# Reshaping a Three-Helix Minibinder Against a DNA Methyltransferase

## The starting point

The target was DNA N-6-adenine-methyltransferase, an enzyme that adds a methyl group to adenine in DNA. The binder was a 70-residue helical minibinder. All structures and outcomes below are computed, not measured: a model scored predicted interfaces, and whether any of these designs really binds is unknown.

Target sequence: MSQDYLYESTTPVNIRDLWQTPRSIFNYMKYELGYNFTLDAAASNLNHLCSHYFTVNDNSLEQDWSSSININEESVWLNPPYSDIRPWIEKAHEESTKGVTTVMLVPADTSVGWFNRALELNVSEVMFVVGGRISFVRADTQVPVNGNNKGSMFLIFSPNEEPTKFTTVNRDVMINLGSDE

Starting binder sequence: MEELIREALEELLAQARRIASLSPEEAKEEIRDFIHRYFRQRGGLGAAEIRELYRRIYPEFLRRVREEAQ

Folding the sequences together gives this model.
Amino acid sequence: MSQDYLYESTTPVNIRDLWQTPRSIFNYMKYELGYNFTLDAAASNLNHLCSHYFTVNDNSLEQDWSSSININEESVWLNPPYSDIRPWIEKAHEESTKGVTTVMLVPADTSVGWFNRALELNVSEVMFVVGGRISFVRADTQVPVNGNNKGSMFLIFSPNEEPTKFTTVNRDVMINLGSDE
Amino acid sequence: MEELIREALEELLAQARRIASLSPEEAKEEIRDFIHRYFRQRGGLGAAEIRELYRRIYPEFLRRVREEAQ
């Protein structure tokens, strides 16, 4: 109930910070694409997908992600607060220069400043989710969120220096292959 | 690299019965861990290269297991 009240206050952007990635989407990236996610860089006690995670109290942007994982074997999952994505773009790039691979889930909006910045920083891959929108869940209730009006994409920051690769992934393929069925 | 992919796939297939006895989540974890360990132990491959090999092996393993179950 306190969450609904906050949704109507002067901090409406905090509402989307409770949106959790469906397990099937996370599982697709982990198992079908082979990312060994061990650190969830922007998480909470109720909203984390990895055994290791940073909360607001940990101040992830000030942490050294490269010392929190085995960079030769492990990767970082990042579903940042959508209210302020740009610092996370800068951080993911910074960590990639130290050997960290980060998979970042963001709105598919190519006209915003943080997306242009990701391209300036030579993000390794932009993978558009096509064929549908991701149905997020509320981390506190696990109830599907109605009204996601944004497409999604992954920004993959890795220590390679090749030009940015642009790819797609079908939403239903992710759901089907990432489910436990 | 094709030879390494085939070798890894054959070793993973040799474990298919054991993997099939695990829960779905445990099976997925086991497959992922095997592929990463297999290539890390050989040396000379970074994480990105191992992921590219993984993307070729994992779907093929699942395909072969499904075919054998039919």

In the predicted complex, the binder's second and third helices lay against a target helix around Lys30, Tyr31, Glu32 and Leu33, and against nearby loops containing Gly34, Tyr35, Asn72, Glu73 and Ser179.

On the binder's helix 2, Lys28 rested on the target's Tyr31 and hydrogen-bonded to the backbone of Ser179. Glu29 formed a salt bridge with Lys30 and a hydrogen bond with Tyr31. Arg32 leaned on Lys30 and Tyr31, placing two positive charges close together, and Arg40 paired with Glu73.

On helix 3, Ala47 touched Asn72, Arg51 covered Gly34 and Tyr35, and Tyr54 and Arg55 hydrogen-bonded to the backbone of Tyr31 and Leu33. Tyr58 sat against Tyr31 and Glu32.

Each mutant below started from the parent sequence, meaning the best design up to that moment. Before reading each outcome, try to guess it.

## 1. Positions 47 and 52

This mutant combined two swaps on helix 3: lysine in place of Ala47 and aspartate in place of Glu52. Ala47 had touched the target's Asn72, while Glu52 had no steady target contact.

The entry for this pair lists its predicted effect on binding as unfavorable, so the parent sequence stayed as it was. The model settled on no reliable pose, so no new contacts can be described. One possible reason is that a long, charged lysine suited the small space beside Asn72 poorly, but the two swaps were not separated.

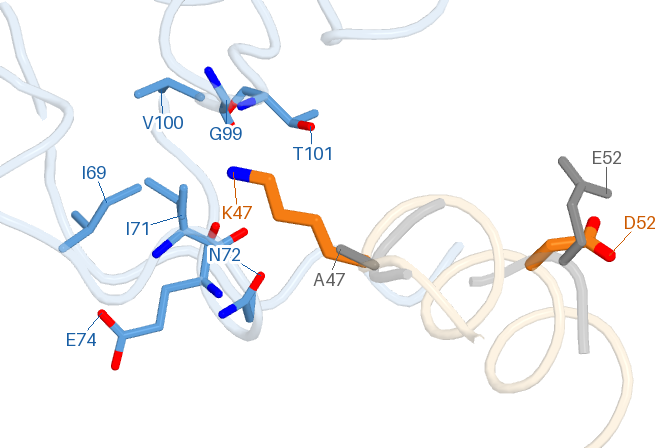
Lysine in place of Ala47 and aspartate in place of Glu52, laid onto the parent pose near target residues Asn72 and Thr101, with old side chains gray, new ones orange and the target blue. Only one of the repeated predictions is pictured each time, with dashes for its possible hydrogen bonds; a bond that most other predictions lack is treated as absent in the text.

## 2. Positions 29, 32 and 47

Three swaps came together: aspartate in place of Glu29, leucine in place of Arg32, and serine in place of Ala47. Glu29 had paired with the target's Lys30 and bonded to Tyr31, Arg32 had crowded Lys30 with a like charge, and Ala47 had rested on Asn72.

Summary for the trio: a large predicted improvement, and it became the new parent sequence. Asp29 kept all of Glu29's contacts. Leu32 still covered Lys30 and Tyr31 and now reached Gly34 and Asn36 as well, while Ser47 made only slight contact with Asn72 and Thr101. Removing the positive charge beside Lys30 probably helped, though the gain belongs to the set.

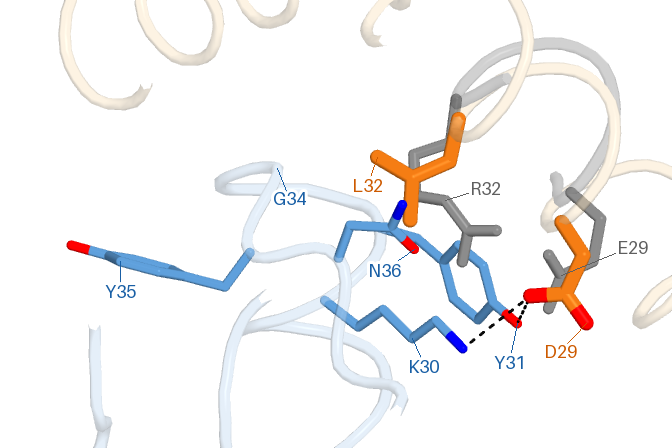
Leucine in place of Arg32 and aspartate in place of Glu29, beside target residues Lys30, Tyr31, Gly34 and Asn36.

## 3. Positions 32 and 50

Here isoleucine in place of Leu32 was joined by proline in place of Ile50. Leu32 had covered the target's Lys30, Tyr31, Gly34 and Asn36; Ile50, on helix 3, had only grazed Asn72.

Against the parent sequence, this pair likely loses on binding, and by a wide margin, so it was dropped. No dependable pose emerged. Proline tends to disrupt helices, which may be reason enough, and the result therefore says little about isoleucine.

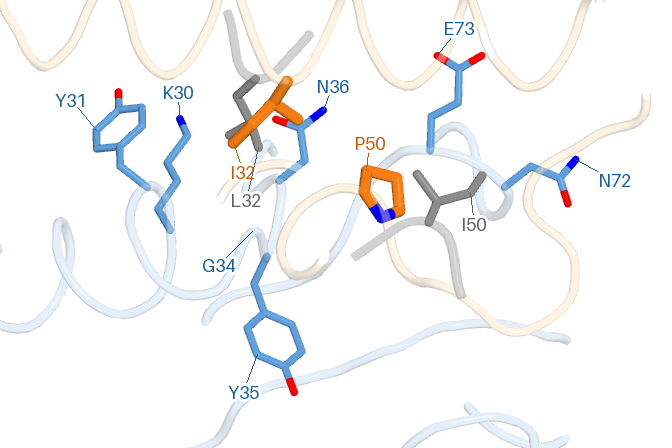
Isoleucine in place of Leu32 and proline in place of Ile50, laid onto the parent pose near target residues Lys30, Tyr31, Asn36 and Asn72.

## 4. Positions 29 and 32

This mutant carried asparagine in place of Asp29 and arginine in place of Leu32. Asp29 had held the salt bridge to the target's Lys30 and a hydrogen bond to Tyr31, and Leu32 had covered the surface from Lys30 to Asn36.

The entry for this pair lists its predicted effect on binding as strongly unfavorable, and the parent sequence was kept. Asn29 still bonded to Tyr31 but lost the salt bridge. Arg32 touched Gly34 and Asn36 while again bringing a positive charge near Lys30. Together the swaps removed an attraction to Lys30 and added a repulsion, a likely cause of the drop.

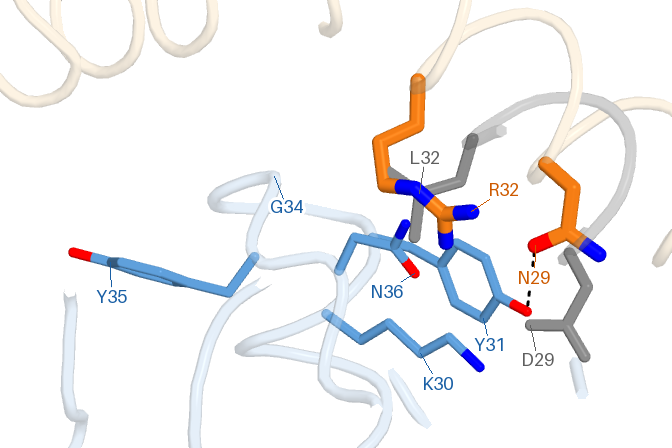
Arginine in place of Leu32 and asparagine in place of Asp29, beside target residues Lys30, Tyr31, Gly34 and Asn36.

## 5. Positions 28, 29 and 37

Three helix 2 swaps were made: methionine in place of Lys28, glutamate in place of Asp29, and histidine in place of Arg37. Lys28 had rested on the target's Tyr31 and paired with Asp180, Asp29 had engaged Lys30 and Tyr31, and Arg37 had lightly touched Glu73.

Summary for the trio: a large predicted setback, with nothing carried forward. Met28 kept Tyr31 but could not pair with Asp180. Glu29 kept its salt bridge and hydrogen bond with less coverage of Tyr31, and His37 still only skimmed Glu73. Elsewhere, the binder's His36 and Arg55 lost hydrogen bonds to the backbone of Gly34 and Leu33. Those losses may have contributed, but no single swap can be blamed.

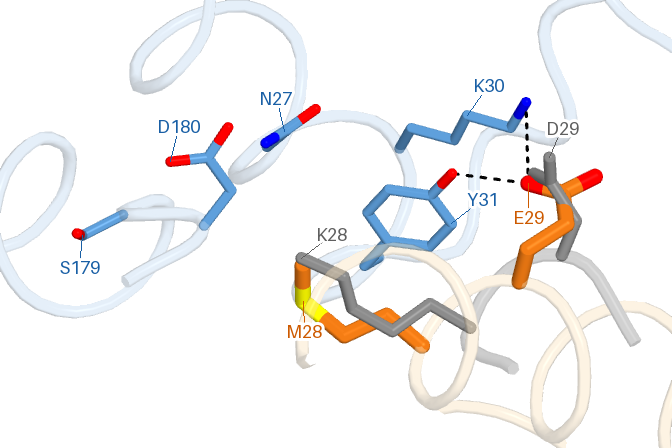
Methionine in place of Lys28 and glutamate in place of Asp29, beside target residues Lys30, Tyr31 and Asp180.

## 6. Positions 32, 51 and 58

The swaps were tryptophan in place of Leu32, valine in place of Arg51, and arginine in place of Tyr58. Leu32 had covered the target's Lys30, Tyr31, Gly34 and Asn36, Arg51 had lain on Gly34 and Tyr35, and Tyr58 had brushed Tyr31 and Glu32.

Against the parent sequence, this trio likely loses on binding, so the parent remained. The binder shifted in its pose. Trp32 kept its neighbors and added a hydrogen bond to Asn36, but Val51 touched only Glu32, and Arg58 turned to the backbone of Glu181. The shorter valine's loss of Gly34 and Tyr35 is one plausible cost among several.

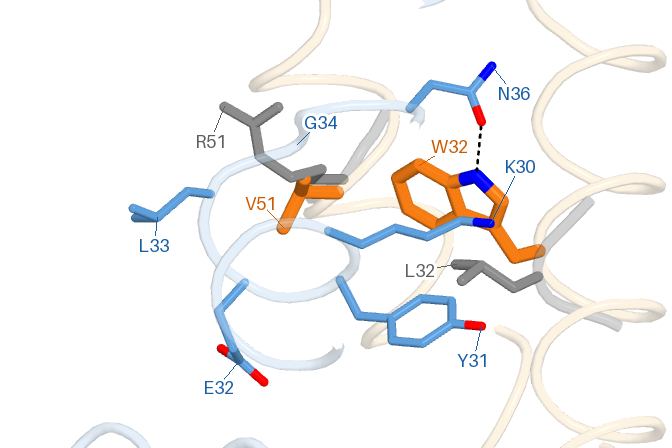
Tryptophan in place of Leu32 and valine in place of Arg51, in the shifted pose near target residues Lys30, Glu32, Gly34 and Asn36.

## 7. Positions 29, 32 and 36

Asparagine in place of Asp29 and arginine in place of Leu32 were now combined with tyrosine in place of His36. In the parent, Asp29 and Leu32 had their usual contacts around the target's Lys30 and Tyr31, while His36 had hydrogen-bonded to the backbone of Gly34 and Glu73 and rested on Asn36.

The entry for this trio lists its predicted effect on binding as strongly unfavorable, and the parent sequence stood. The binder took up a different pose. Arg32 paired with Asp180 and bonded to the backbone of Leu177, Gly178 and Ser179, and Tyr36 bonded to Glu32, but Asn29 made only faint contact. The new bonds evidently did not compensate for the old arrangement, including its salt bridge to Lys30.

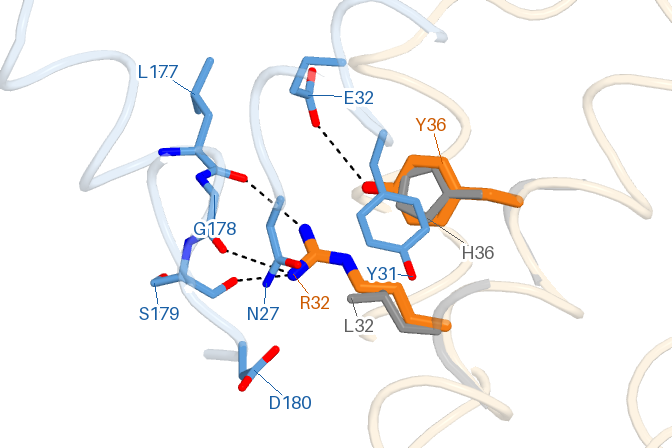
Arginine in place of Leu32 and tyrosine in place of His36, in the different pose near target residues Tyr31, Glu32, Ser179 and Asp180.

## 8. Positions 25, 29 and 58

This mutant had glutamine in place of Glu25, glutamate in place of Asp29, and phenylalanine in place of Tyr58. Glu25 had barely reached the target's Tyr31, Asp29 had bound Lys30 and Tyr31, and Tyr58 had lightly touched Tyr31 and Glu32.

Summary for the trio: a predicted setback, so the parent sequence was unchanged. Gln25 grazed Asn27, Tyr31 and Asp180, Glu29 reproduced every contact of Asp29, and Phe58 pressed on Glu32. An apolar ring offers a charged glutamate little, which might account for part of the loss, but the contacts give no full explanation.

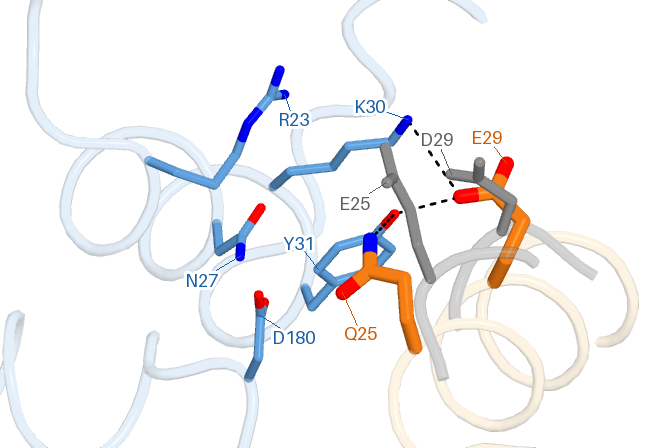
Glutamate in place of Asp29 and glutamine in place of Glu25, beside target residues Asn27, Lys30, Tyr31 and Asp180.

## 9. Positions 29, 32 and 58

Arginine went in place of both Asp29 and Leu32, and tryptophan in place of Tyr58. The first two had supplied the salt bridge to the target's Lys30 and the apolar cover around it; Tyr58 had made light contact with Tyr31 and Glu32.

Against the parent sequence, this trio likely loses on binding by a large margin, and it was set aside. The model offered no trustworthy pose. Two new positive charges facing Lys30 would be expected to repel it, which is the simplest inference.

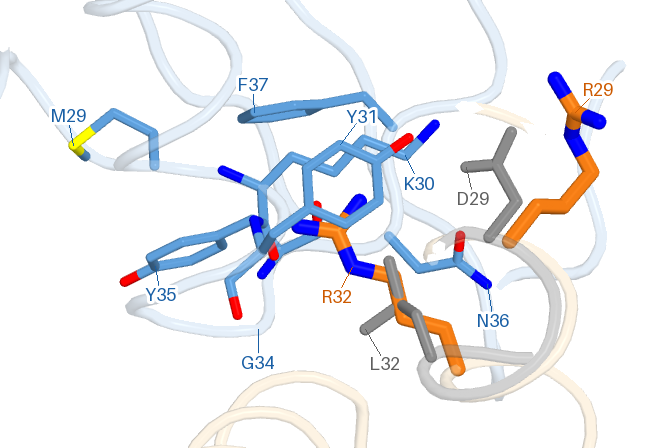
Arginine in place of Leu32 and of Asp29, laid onto the parent pose near target residues Lys30, Tyr31, Gly34 and Asn36.

## 10. Positions 25, 32 and 51

The swaps were aspartate in place of Glu25, isoleucine in place of Leu32, and lysine in place of Arg51. Glu25 had scarcely touched the target's Tyr31, Leu32 had covered Lys30 through Asn36, and Arg51 had lain on Gly34 and Tyr35.

The entry for this trio lists its predicted effect on binding as strongly unfavorable, leaving the parent sequence in place. With no reliable pose, the contacts cannot explain why. All three swaps kept the general character of the side chain, so subtle differences in shape or reach may matter here.

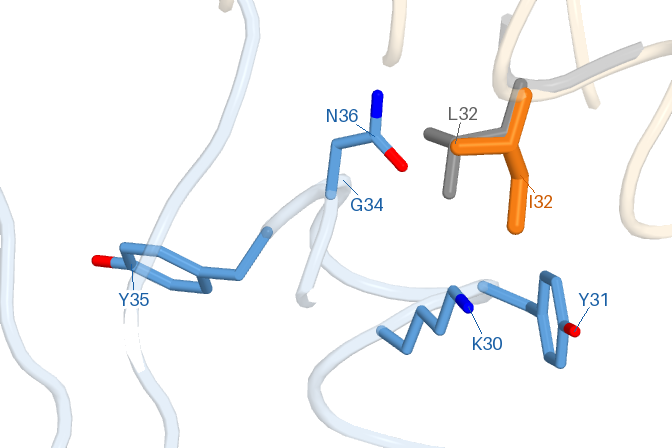
Isoleucine in place of Leu32, laid onto the parent pose near target residues Lys30, Tyr31, Gly34 and Asn36.

## 11. Positions 32 and 58

Phenylalanine in place of Leu32 was paired with glutamate in place of Tyr58. Leu32 had its broad contact with the target's Lys30, Tyr31, Gly34 and Asn36, and Tyr58 its light one with Tyr31 and Glu32.

Summary for the pair: a large predicted setback, and the parent sequence stayed. No pose could be trusted. A negative side chain at position 58 would face the target's negative Glu32, a probable penalty, while the effect of phenylalanine remains unresolved.

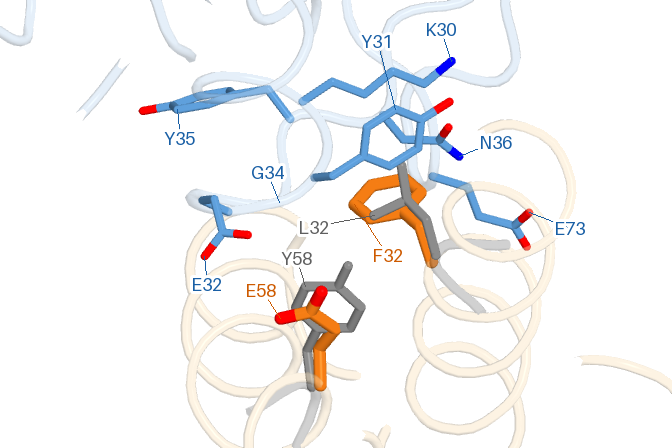
Phenylalanine in place of Leu32 and glutamate in place of Tyr58, laid onto the parent pose near target residues Lys30, Tyr31, Glu32 and Asn36.

## 12. Positions 25 and 51

Asparagine in place of Glu25 came with glutamate in place of Arg51. Glu25 had only brushed the target's Tyr31, whereas Arg51 had rested on Gly34 and Tyr35.

Against the parent sequence, this pair likely loses on binding, again heavily, and it was not carried forward. The prediction gave no dependable pose. Reversing the charge at position 51, close to the target's Glu32, is a reasonable suspect, though position 25 changed too.

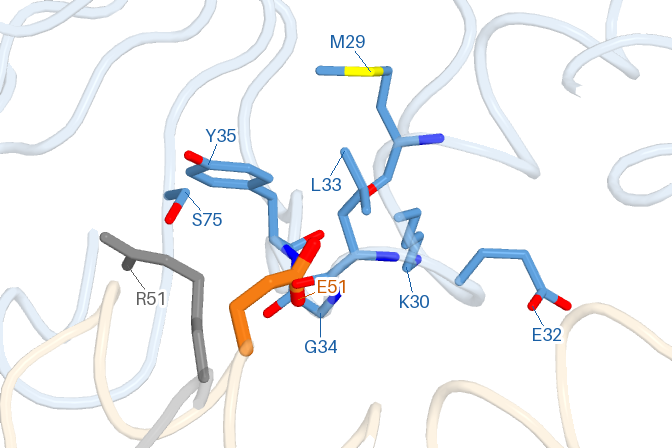
Glutamate in place of Arg51, laid onto the parent pose near target residues Glu32, Leu33, Gly34 and Tyr35.

## 13. Positions 40 and 51

Leucine was put in place of both Arg40 and Arg51. Arg40, near the end of helix 2, had lain against the target's Asn72 and Glu73, and Arg51 against Gly34 and Tyr35.

The entry for this pair lists its predicted effect on binding as strongly unfavorable, so the parent sequence held. No pose was clear enough to read. Leucine cannot offer Glu73 a positive charge or Asn72 a polar partner, which may explain part of the loss.

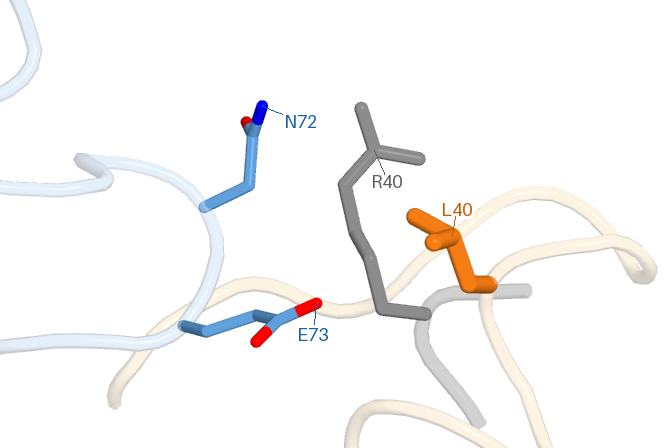
Leucine in place of Arg40, laid onto the parent pose near target residues Asn72 and Glu73.

## 14. Positions 24 and 58

This mutant placed aspartate in place of Pro24, at the start of helix 2, and lysine in place of Tyr58. Pro24 had no steady target contact, and Tyr58 had only skimmed the target's Tyr31 and Glu32.

Summary for the pair: a predicted improvement, and it became the new parent sequence. Lys58 formed a salt bridge with Glu32 and a hydrogen bond to the backbone of Tyr31, while Asp24 just grazed Glu181. The opposite charges of Lys58 and Glu32 offer a likely reason. Arginine at this position, in mutant 6, had not made that pairing.

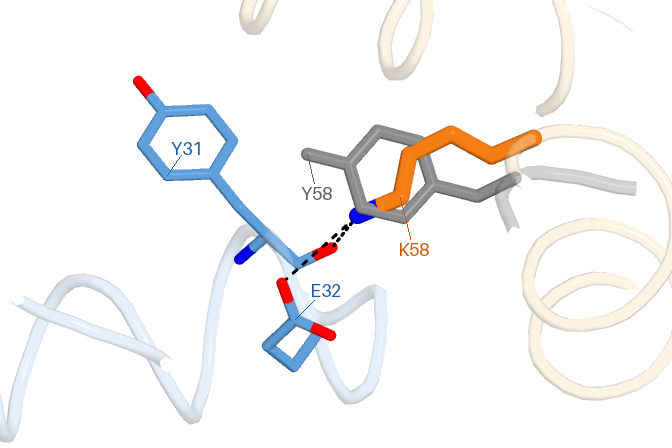
Lysine in place of Tyr58, beside target residues Tyr31 and Glu32.

## 15. Positions 14, 28 and 38

The three swaps were glutamine in place of Ala14, methionine in place of Lys28, and phenylalanine in place of Tyr38. Only Lys28 had touched the target, resting on Tyr31.

Against the parent sequence, this trio likely ties on binding, so the parent was retained. Met28 kept Tyr31 and also reached Glu181; the other two positions stayed clear of the target. Methionine's apolar side chain probably served against the Tyr31 ring about as well as lysine's.

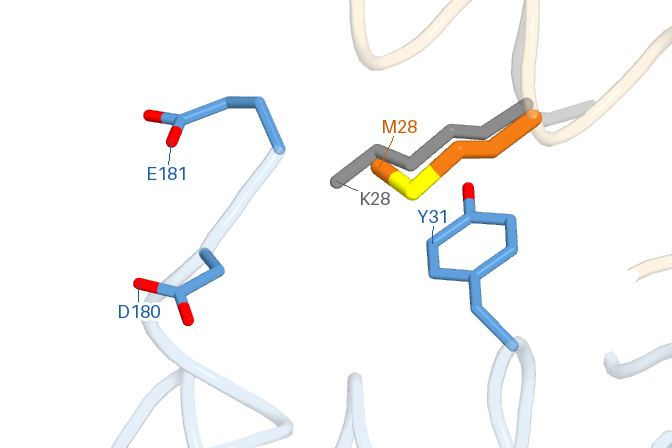
Methionine in place of Lys28, beside target residues Tyr31, Asp180 and Glu181.

## 16. Positions 24, 32 and 54

Asparagine in place of Asp24, isoleucine in place of Leu32, and leucine in place of Tyr54 were tried together. Asp24 had grazed the target's Glu181, Leu32 had covered Lys30, Tyr31, Gly34 and Asn36, and Tyr54 had bonded to the backbone of Tyr31 while resting on Tyr31, Leu33 and Gly34.

The entry for this trio lists its predicted effect on binding as strongly unfavorable, and the parent sequence was kept. Ile32 retained only Tyr31 and Asn36, and Leu54 only Gly34. Leucine has no polar group to replace tyrosine's hydrogen bond, so losses at both positions probably added up.

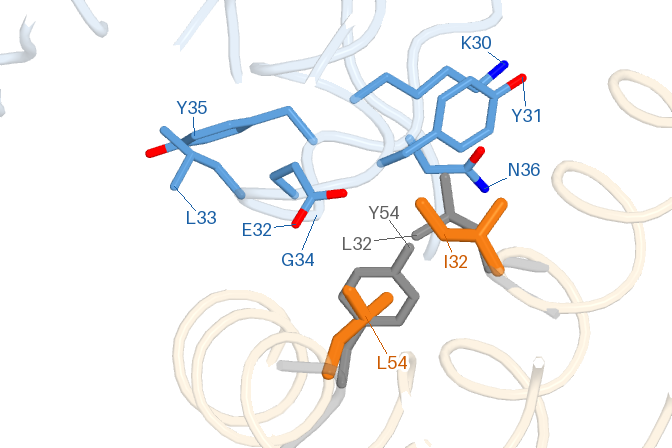
Isoleucine in place of Leu32 and leucine in place of Tyr54, beside target residues Lys30, Tyr31, Leu33 and Gly34.

## 17. Positions 28 and 38

Methionine in place of Lys28 and phenylalanine in place of Tyr38 returned, this time without the change at position 14. Lys28 had rested on the target's Tyr31, and Tyr38 had no steady contact.

Summary for the pair: a neutral change, as predicted, and the parent sequence stayed. Met28 again touched Tyr31 and Glu181. Since mutant 15 gave the same verdict, glutamine at position 14 appears to add little either way, as expected for a residue away from the interface.

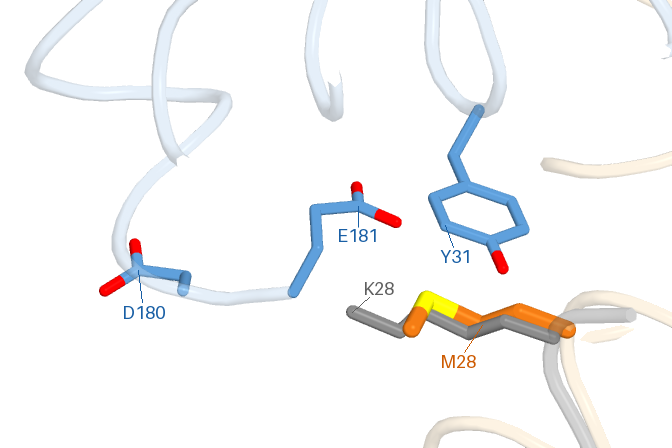
Methionine in place of Lys28, without the position 14 swap, beside target residues Tyr31, Asp180 and Glu181.

## 18. Positions 28, 33 and 57

Methionine in place of Lys28 was combined with glutamate in place of Asp33 and leucine in place of Ile57. Lys28 had rested on the target's Tyr31, Asp33 had hydrogen-bonded to Asn36, and Ile57 had no steady target contact.

Against the parent sequence, this trio likely wins on binding, and it became the new parent. Met28 kept Tyr31, Glu33 only grazed Asn36, and the binder's Glu25 now rested on Tyr31. The contacts do not clearly explain the gain, because a hydrogen bond was lost. Methionine had been neutral alongside phenylalanine at position 38, so the other two swaps may have mattered, but neither was tested alone.

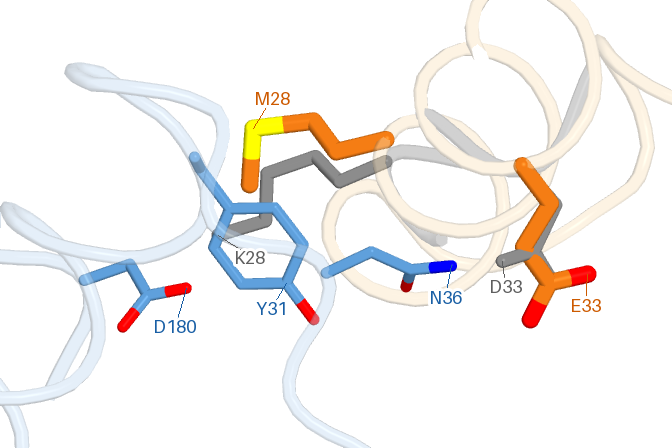
Methionine in place of Lys28 and glutamate in place of Asp33, beside target residues Tyr31, Asn36 and Asp180.

## The final design

The mutant from section 18 was the overall best, predicted to bind far better than the starting design.

Final binder sequence: MEELIREALEELLAQARRIASLSDEEAMDEILEFIHRYFRQRGGLGSAEIRELYRRLKPEFLRRVREEAQ

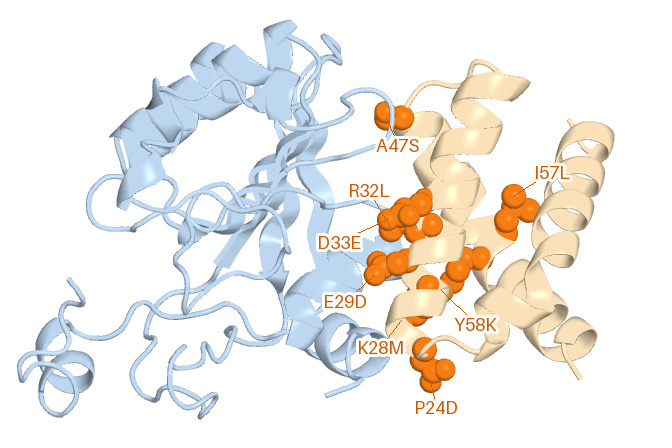
The whole final complex, with the target pale blue, the binder pale orange and the side chains that differ from the start shown as orange spheres.

## What this target wants from a binder

The predictions favor a binder whose helices 2 and 3 close around the target's Lys30 to Asn36 stretch, with support at Asn72 and Glu73.

Position 32 favors leucine, which covers Lys30, Tyr31, Gly34 and Asn36. Arginine there accompanied a large loss every time it was reintroduced. Isoleucine, phenylalanine and tryptophan also came with losses, though always beside other swaps. Position 29 favors a negative side chain to pair with Lys30. Aspartate sits in the best design, and glutamate can make the same contacts, so the choice between them is unsettled; asparagine and arginine appeared only in losing mutants.

Position 58 favors lysine, which can pair with Glu32. Glutamate, phenylalanine, tryptophan and arginine there all belonged to losing combinations, so positive charge alone may not suffice. Position 51 favors arginine over Gly34 and Tyr35, since valine, lysine, glutamate and leucine each came with a loss. Tyr54, with its hydrogen bond to the backbone of Tyr31, and Arg40, beside Asn72 and Glu73, also look worth keeping, on the evidence of one combined mutant each.

Position 28 seems more forgiving: lysine and methionine both rest on Tyr31. What the predictions most clearly advise against is extra positive charge beside Lys30, proline within helix 3, and giving up several of these central contacts at once.